# Nanobody recognition of a Pasteurellaceae plasmid stabilization protein

The nanobody covers a largely helical surface of its target, a plasmid stabilization protein from Pasteurellaceae. Acidic side chains cluster in one area, while aliphatic and aromatic ones extend across two helices and a neighbouring strand. Every structure and binding effect described here is computed, not measured.

Target sequence: MAKPWVVTDKARKNIAKILDDVVEYTSHTETGIRLYNELVEKFNLIGMLPKCGKLRADQMGTREVFARSYRIVYQEFDDHIKILTVIHSRQFYPPRVKR

Starting nanobody: QVQLVESGGGVVQAGGSLRLSCAASGSISGRYILAWYRQAPGNVRRLVAAITSGRGITNYEDSVRGRFTISRDNAENTVSLQMNSLKPEDTAIYYCNVFLFPLVPGAEYNSWGQGTQVTVSS

Here is the predicted structure of the unmutated complex.
């Protein structure tokens, strides 16, 4: 019953940079693995509950949810979910991850 | 579909050195982390060293920092672990691992080698 999700080239590049930045900032590869797991968990949730995200005013038919401070923008189709963008929210406070 | 083959294990006296190698075959693209884990008898498998595919960011377990060095050969898809100043406490089965960060539902995200024994005698 869950819709499969797919990731656009833009979102793939977004995720790769985010994961690299988190590992580099913390100097611990585990932080990247944990963040990746949280993102995929949210993608799976969107597949199960496509209307869980808030509708976006600036792009018709798109919705957003958050994983930590990361905004996930997606679009629902009849047979799948498309993950369009993953970006850091615009708040300036991601502290250094504990060292 | 990634296969990992370790080599370089063996028996060595304390203070000695060994170099482990791991060849990754199959389709590897995008973001991944190559790592060495070890499992001593009666213990859980634990991370020893890891290196990222992009910028080559490394991290090490505290007990091996300064003694072990992880490195990658991008052209050969090979990861190596240079182990110097070996101690009996380093005795374990060493496993090569890749974490793939797949962006498709249900895809396998880990592959493991079969392991190679390192034994450090007094």
């Amino acid at each position: 019953m869950a819709k499969p999700w797919v990731v656009t080239d833009k979102a793939r590049k977004n995720i790769a940079k985010i994961l690299d930045d988190v590992v580099e900032y913390t100097s611990h590869t585990e932080t990247g693995i944990r963040l990746y797991n949280e993102l995929v968990e949210k993608f799976n949730l969107i597949g199960m509950l496509p209307k869980c995200g808030k509708l976006r005013a600036d792009q018709m038919g798109t919705r957003e949810v958050f994983a930590r401070s990361y905004r996930i923008v997606y679009q629902e189709f009849d047979d799948h979910i498309k993950i369009l963008t993953v970006i850091h929210s615009r708040q300036f406070y991601p502290p250094r991850v504990k060292r | 579909q990634v296969q990992l083959v370790e080599s370089g294990g063996g028996v060595v006296q304390a203070g000695g050195s060994l170099r482990l190698s791991c060849a990754a075959s199959g389709s590897i693209s995008g973001r991944y982390i190559l790592a060495w884990y070890r499992q001593a008898p009666g213990n859980v498998r634990r991370l020893v060293a890891a290196i990222t595919s992009g910028r080559g960011i490394t991290n090490y377990e505290d007990s091996v920092r300064g003694r072990f060095t992880i490195s990658r050969d991008n052209a050969e898809n090979t990861v190596s672990l240079q182990m110097n100043s070996l101690k009996p406490e380093d005795t374990a089965i060493y496993y090569c691992n890749v974490f793939l960060f797949p962006l498709v539902p249900g895809a396998e995200y880990n592959s493991w080698g079969q392991g190679t024994q390192v034994t450090v005698s007094s």

Numbering runs sequentially along each chain and follows no antibody scheme. Each substitution is made in the binder, on the best design so far, and is judged against that design.

## Thr52Asn

Thr52Asn is expected to strengthen the complex and is carried forward. In CDR2, threonine only grazes target Val23 and Thr29, and asparagine adds an equally light touch on Asp20. The benefit may arise indirectly in CDR3, where binder Phe101 gains packing on target Gly32 and backbone hydrogen bonds rearrange, although binder Leu103 leaves target Val7.

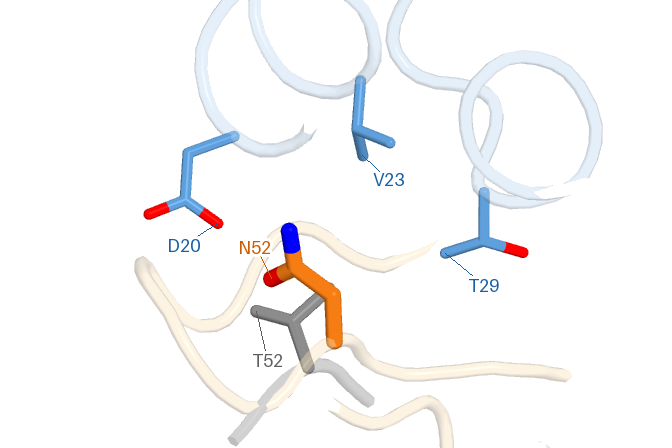
Thr52Asn, with the old side chain gray, the new one orange, and target Asp20, Val23 and Thr29 blue. In every panel, a dashed line is a polar contact in that particular model; the text follows the consensus of the predictions, so the two can differ.

## Arg31Ser

Carrying Arg31Ser, the binder is predicted to attach less firmly. This CDR1 arginine lies against target Ala16 and Asp20 and forms a salt bridge with the latter. Short, neutral serine scarcely reaches either, so the lost charge pair is a likely cause.

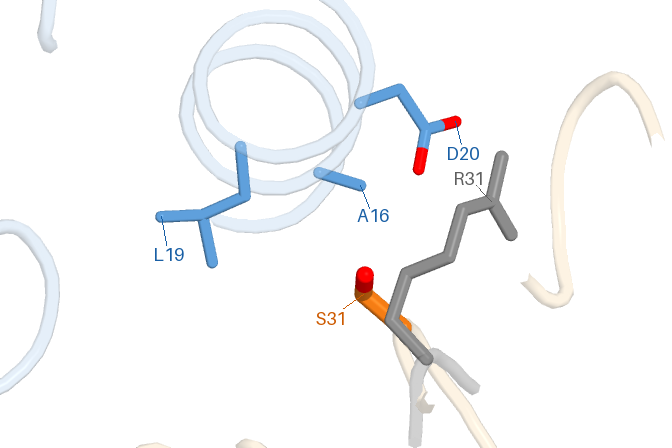
Arg31Ser beside target Ala16, Leu19 and Asp20.

## Val104Ile

Val104Ile counts as about neutral for predicted binding, so valine stays. Both side chains merely brush target Trp5 from CDR3. Binder Leu103 regains its packing on target Val7, without evident benefit.

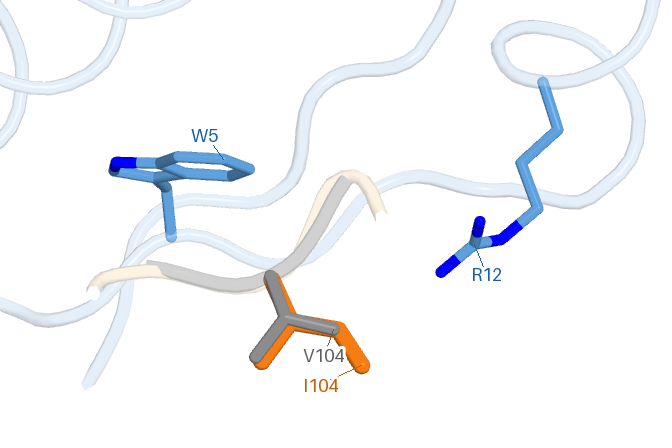
Val104Ile with target Trp5 and Arg12.

## Arg31Thr

After Arg31Thr, the binder is expected to bind far more loosely. Threonine keeps contact with target Ala16 but gives up the Asp20 salt bridge. Binder Arg55 and Ile57 also lose packing on target Asp20 and Val23, respectively, which may explain why threonine costs more than serine.

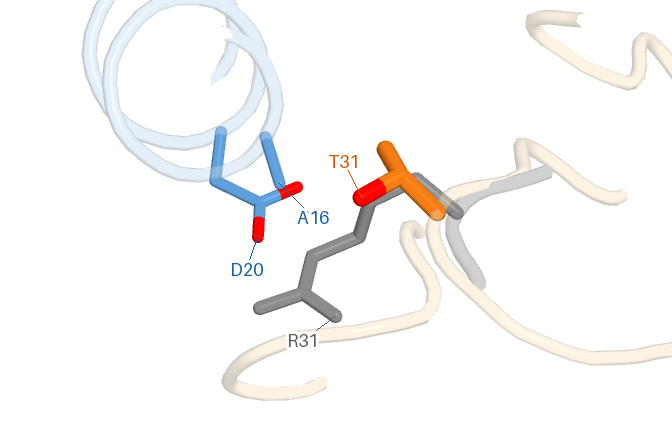
Arg31Thr beside target Ala16 and Asp20.

## Val104Leu

Val104Leu falls far short of the best design so far in computed binding. Valine skims target Trp5, and leucine skims both Trp5 and Tyr36. So small a change in contacts does not explain the large penalty.

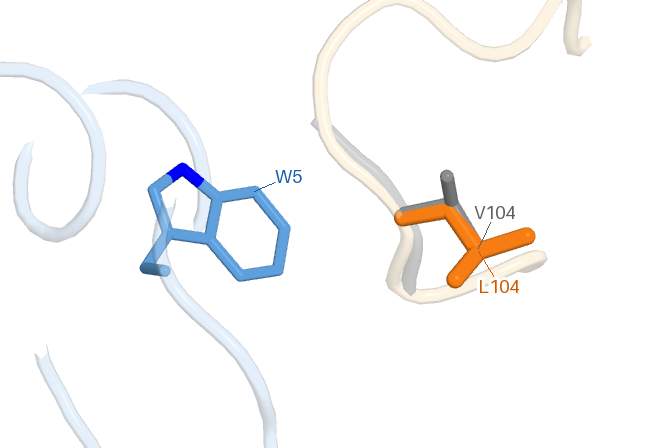
Val104Leu with target Trp5.

## Pro102Arg

The predicted effect of Pro102Arg is to strengthen binding, and it joins Thr52Asn in the best design so far. Proline rests on target Tyr36 and makes a backbone hydrogen bond to target Arg12; arginine instead bonds through its backbone to Tyr36. Binder Leu103 trades its Tyr36 contacts for target Val7, and binder Asn52 settles against target Val23. With no new salt bridge, the gain plausibly reflects a reseating of CDR3.

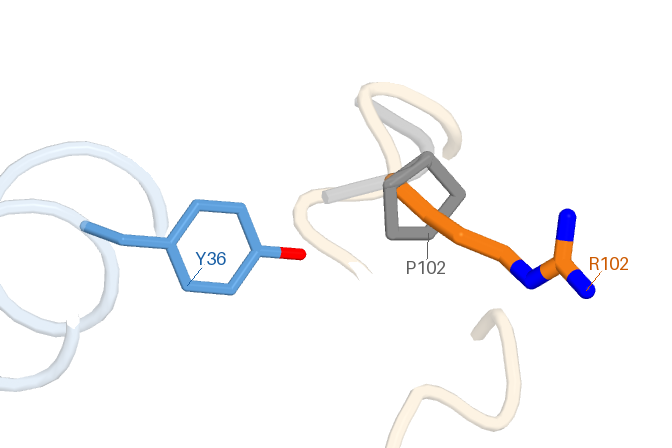
Pro102Arg beside target Tyr36.

## Arg31His

Arg31His is expected to weaken the complex. Histidine lies against target Ala16 and Leu19 and hydrogen-bonds to Asp20, as binder Asn52 now does too. Histidine is mostly uncharged at neutral pH, and these bonds apparently cannot replace arginine's salt bridge.

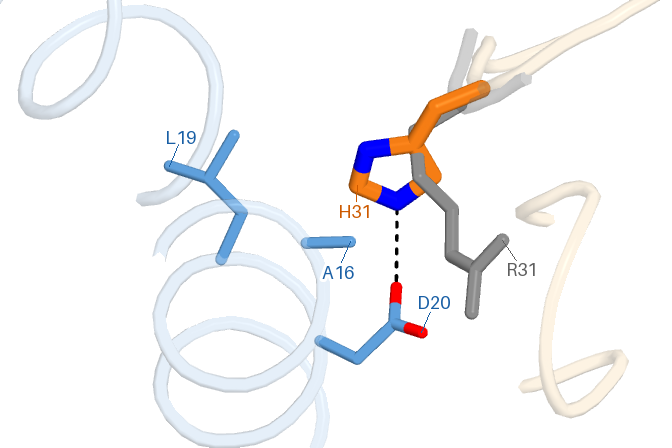
Arg31His with target Ala16, Leu19 and Asp20.

## Ile57Tyr

With Ile57Tyr, the modelled binder attaches much less firmly. Tyrosine preserves this CDR2 position's packing on target Val23 and Glu24 and adds a hydrogen bond to Glu24. However, binder Asn52, Arg55 and Asn59 all lose packing, and Arg55 approaches the like charge of target Lys17. The bulky ring seems to unsettle its neighbours.

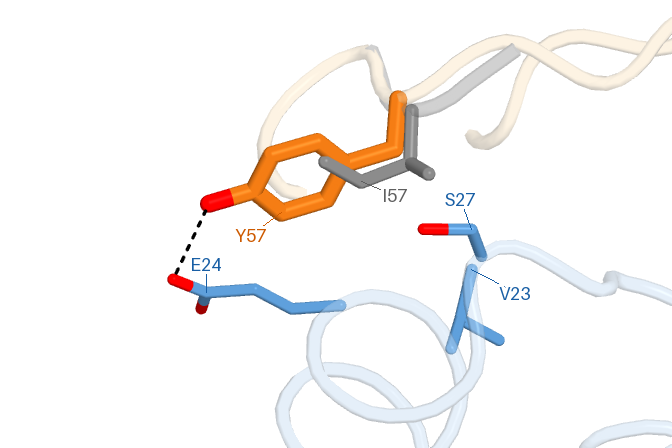
Ile57Tyr beside target Val23, Glu24 and Ser27.

## Arg31Met

Arg31Met is a loss for predicted binding. Methionine lays its long side chain against target Ala16 and Leu19 but has no charge to pair with Asp20. New hydrogen bonds to that aspartate from binder Asn52 and Arg55 do not rescue the design, suggesting that position 31 needs charge as well as reach.

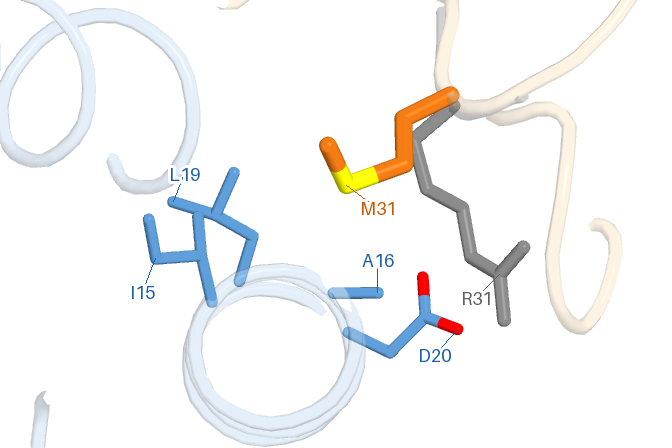
Arg31Met with target Ile15, Ala16, Leu19 and Asp20.

## Val104Phe

After Val104Phe, binding is predicted to be looser. The ring engages target Trp5 no better than valine does. Elsewhere, binder Pro105 gains packing on target Pro4 while binder Arg55 nears target Lys17, a mixed picture that offers no clear cause.

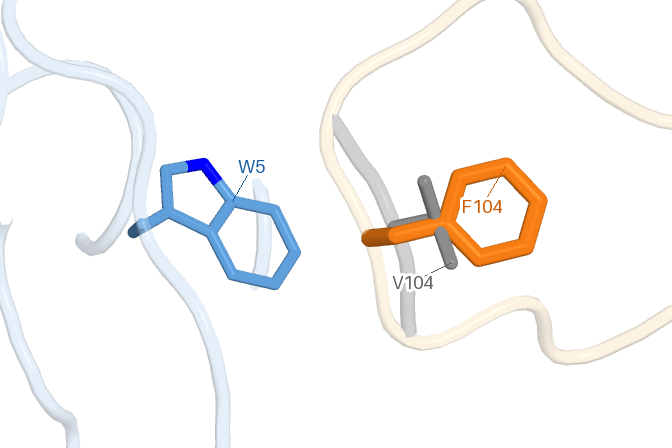
Val104Phe beside target Trp5.

## Pro105Val

Pro105Val roughly matches the best design so far in computed binding and is not retained. Valine keeps proline's contact with target Trp5 and adds target Pro4. Either compact, nonpolar side chain appears adequate at this CDR3 position.

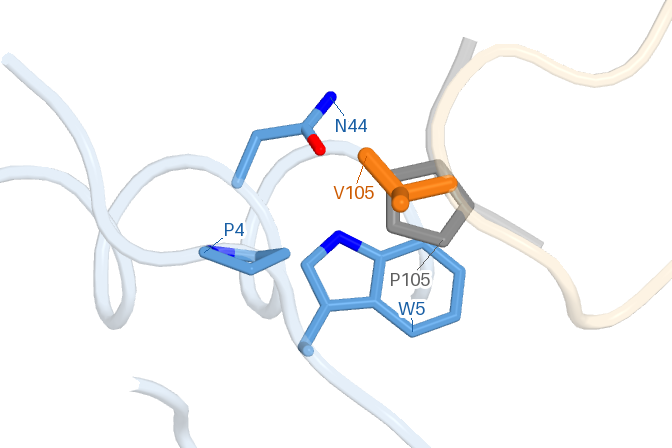
Pro105Val with target Pro4, Trp5 and Asn44.

## Ile51His

Ile51His greatly weakens modelled binding. Isoleucine hardly meets target Thr29, and histidine makes no lasting contact with the target. Yet binder Arg31, Asn52 and Asn59 lose packing on target Asp20, Val23 and His28, respectively. Isoleucine may therefore support the binding loops from within the nanobody.

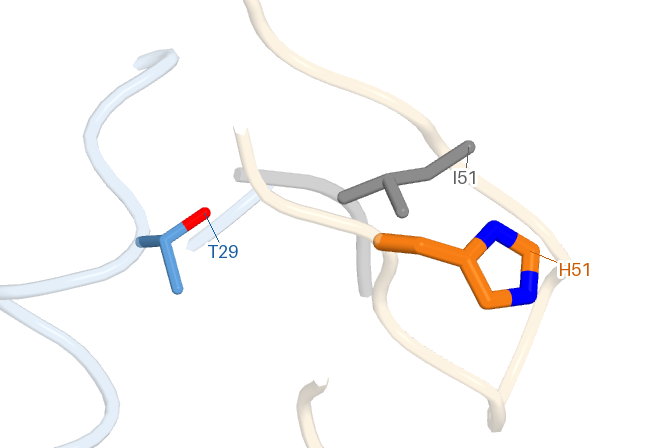
Ile51His with target Thr29.

## Phe101Leu

Phe101Leu is expected to weaken the complex severely. The CDR3 phenylalanine spans target Leu19, Gly32, Ile33 and Tyr36, whereas leucine retains only Leu19 and Tyr36. A broad, flat ring probably fills this space between the helices better than a smaller branched chain can.

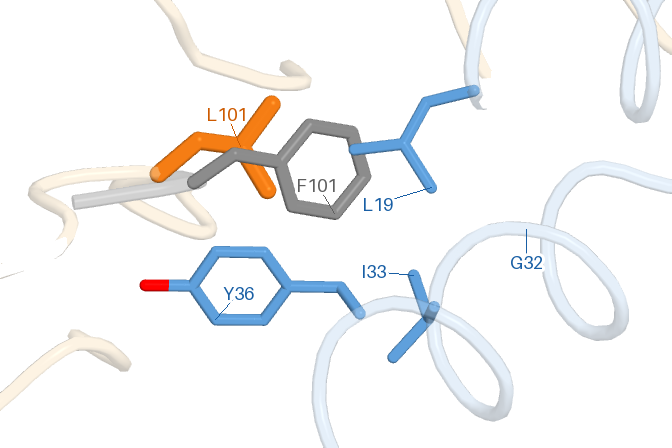
Phe101Leu among target Leu19, Gly32, Ile33 and Tyr36.

## Leu103Gly

Carrying Leu103Gly, the binder is predicted to hold on far less firmly. Leucine nestles against target Val7, Arg12 and Ile15. The glycine design cannot be placed reliably on the target, so its contacts are unknown. Lost hydrophobic packing and a more flexible CDR3 are both plausible causes.

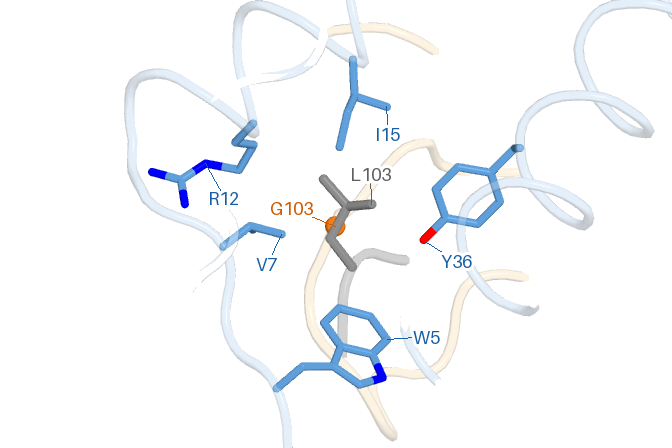
Leu103Gly with target Trp5, Val7, Arg12, Ile15 and Tyr36.

## Phe101Val

Phe101Val is a heavy loss for predicted binding. Like leucine, valine reaches target Leu19 and Tyr36 but misses Gly32 and Ile33. Binder Asn59 also loses its hydrogen bond to the backbone of target Thr29. Being hydrophobic seems insufficient here without the ring's breadth.

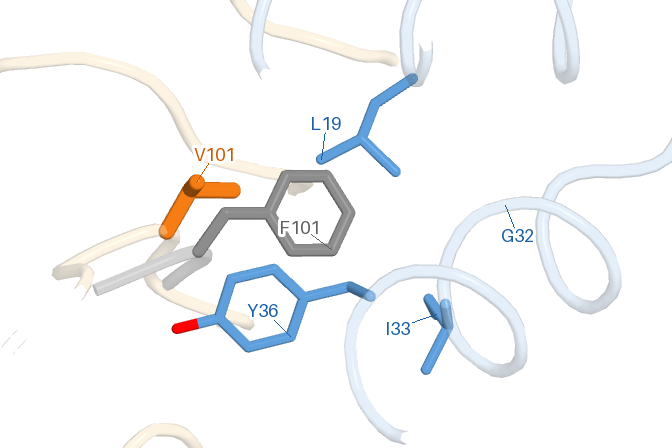
Phe101Val among target Leu19, Gly32, Ile33 and Tyr36.

## Tyr109Asn

After Tyr109Asn, the binder is expected to bind more tightly, and the substitution is kept. The CDR3 tyrosine only glances off target Tyr36 and Asn37, while asparagine both packs against Tyr36 and hydrogen-bonds to it. Binder Pro105 also gains contact with target Pro4. The compact amide may fit where the larger ring cannot engage.

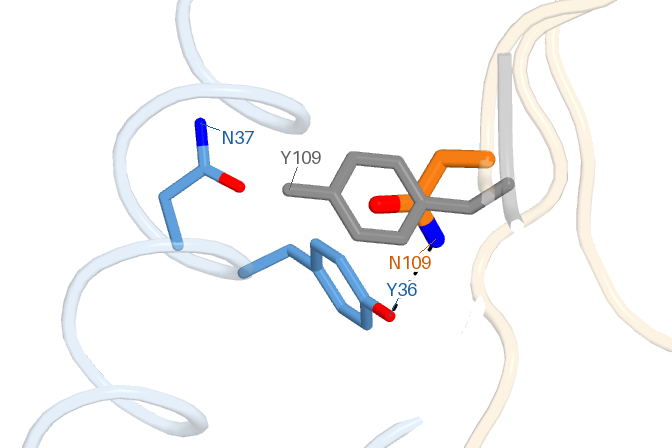
Tyr109Asn beside target Tyr36 and Asn37.

## Leu103His

Leu103His trails the best design so far by a wide margin in computed binding. Histidine abandons target Val7, Arg12 and Ile15 for packing on Trp5 and a backbone hydrogen bond to Tyr36. Binder Asn109 also loses its packing on that tyrosine. A polar ring appears poorly suited to the largely nonpolar site that leucine occupies.

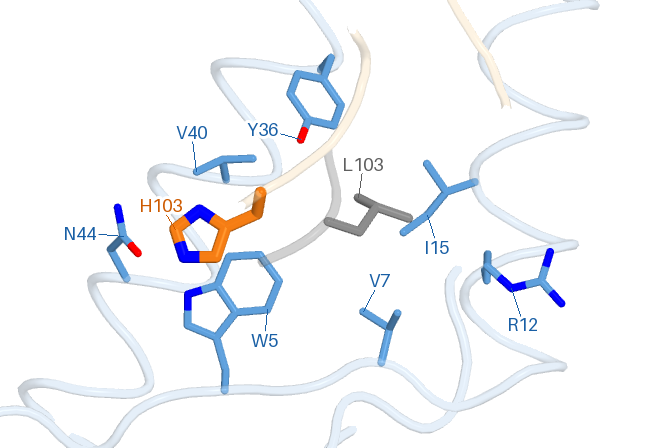
Leu103His with target Trp5, Val7, Arg12, Ile15, Tyr36, Val40 and Asn44.

## The resulting design

The best design overall combines Thr52Asn, Pro102Arg and Tyr109Asn. It is predicted to bind far better than the starting nanobody, and its interface is modelled with confidence.

Final sequence: QVQLVESGGGVVQAGGSLRLSCAASGSISGRYILAWYRQAPGNVRRLVAAINSGRGITNYEDSVRGRFTISRDNAENTVSLQMNSLKPEDTAIYYCNVFLFRLVPGAENNSWGQGTQVTVSS

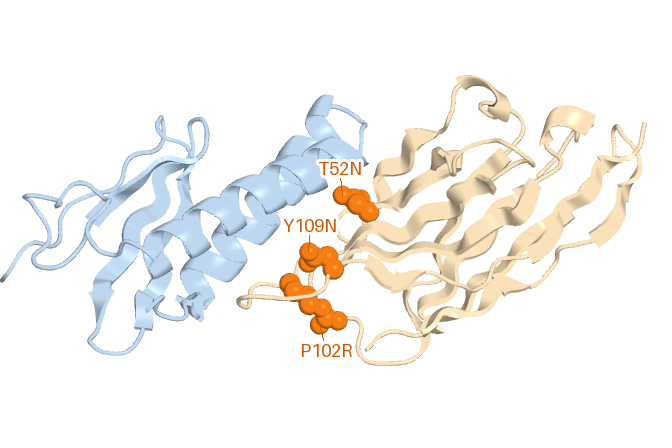
The whole final complex, with the target pale blue, the binder pale orange and the side chains that differ from the start as orange spheres.

## What this target wants from a binder

On the nonpolar surface, the predictions favor well-fitted CDR3 anchors: an aromatic ring at binder position 101, spanning target Leu19, Gly32, Ile33 and Tyr36, and leucine at 103, against target Val7, Arg12 and Ile15. At the acidic patch they favor positive charge. Binder Arg31, paired with target Asp20, outperforms every replacement tried. Binder Arg55 forms salt bridges with target Asp21 and Glu24, although no substitution tests it.

The predicted gains come from around these anchors, with asparagine at binder position 52 against target Val23, and arginine at 102 and asparagine at 109 hydrogen-bonding to target Tyr36, the former through its backbone. Binder position 104 accepts valine or isoleucine, and 105 accepts proline or valine.

The predictions argue against removing the binder's charge at 31, shrinking the ring at 101, or placing glycine or histidine at 103. They also disfavor tyrosine at 57, despite its added hydrogen bond, and histidine at 51 or leucine or phenylalanine at 104, even though those two positions scarcely touch the target.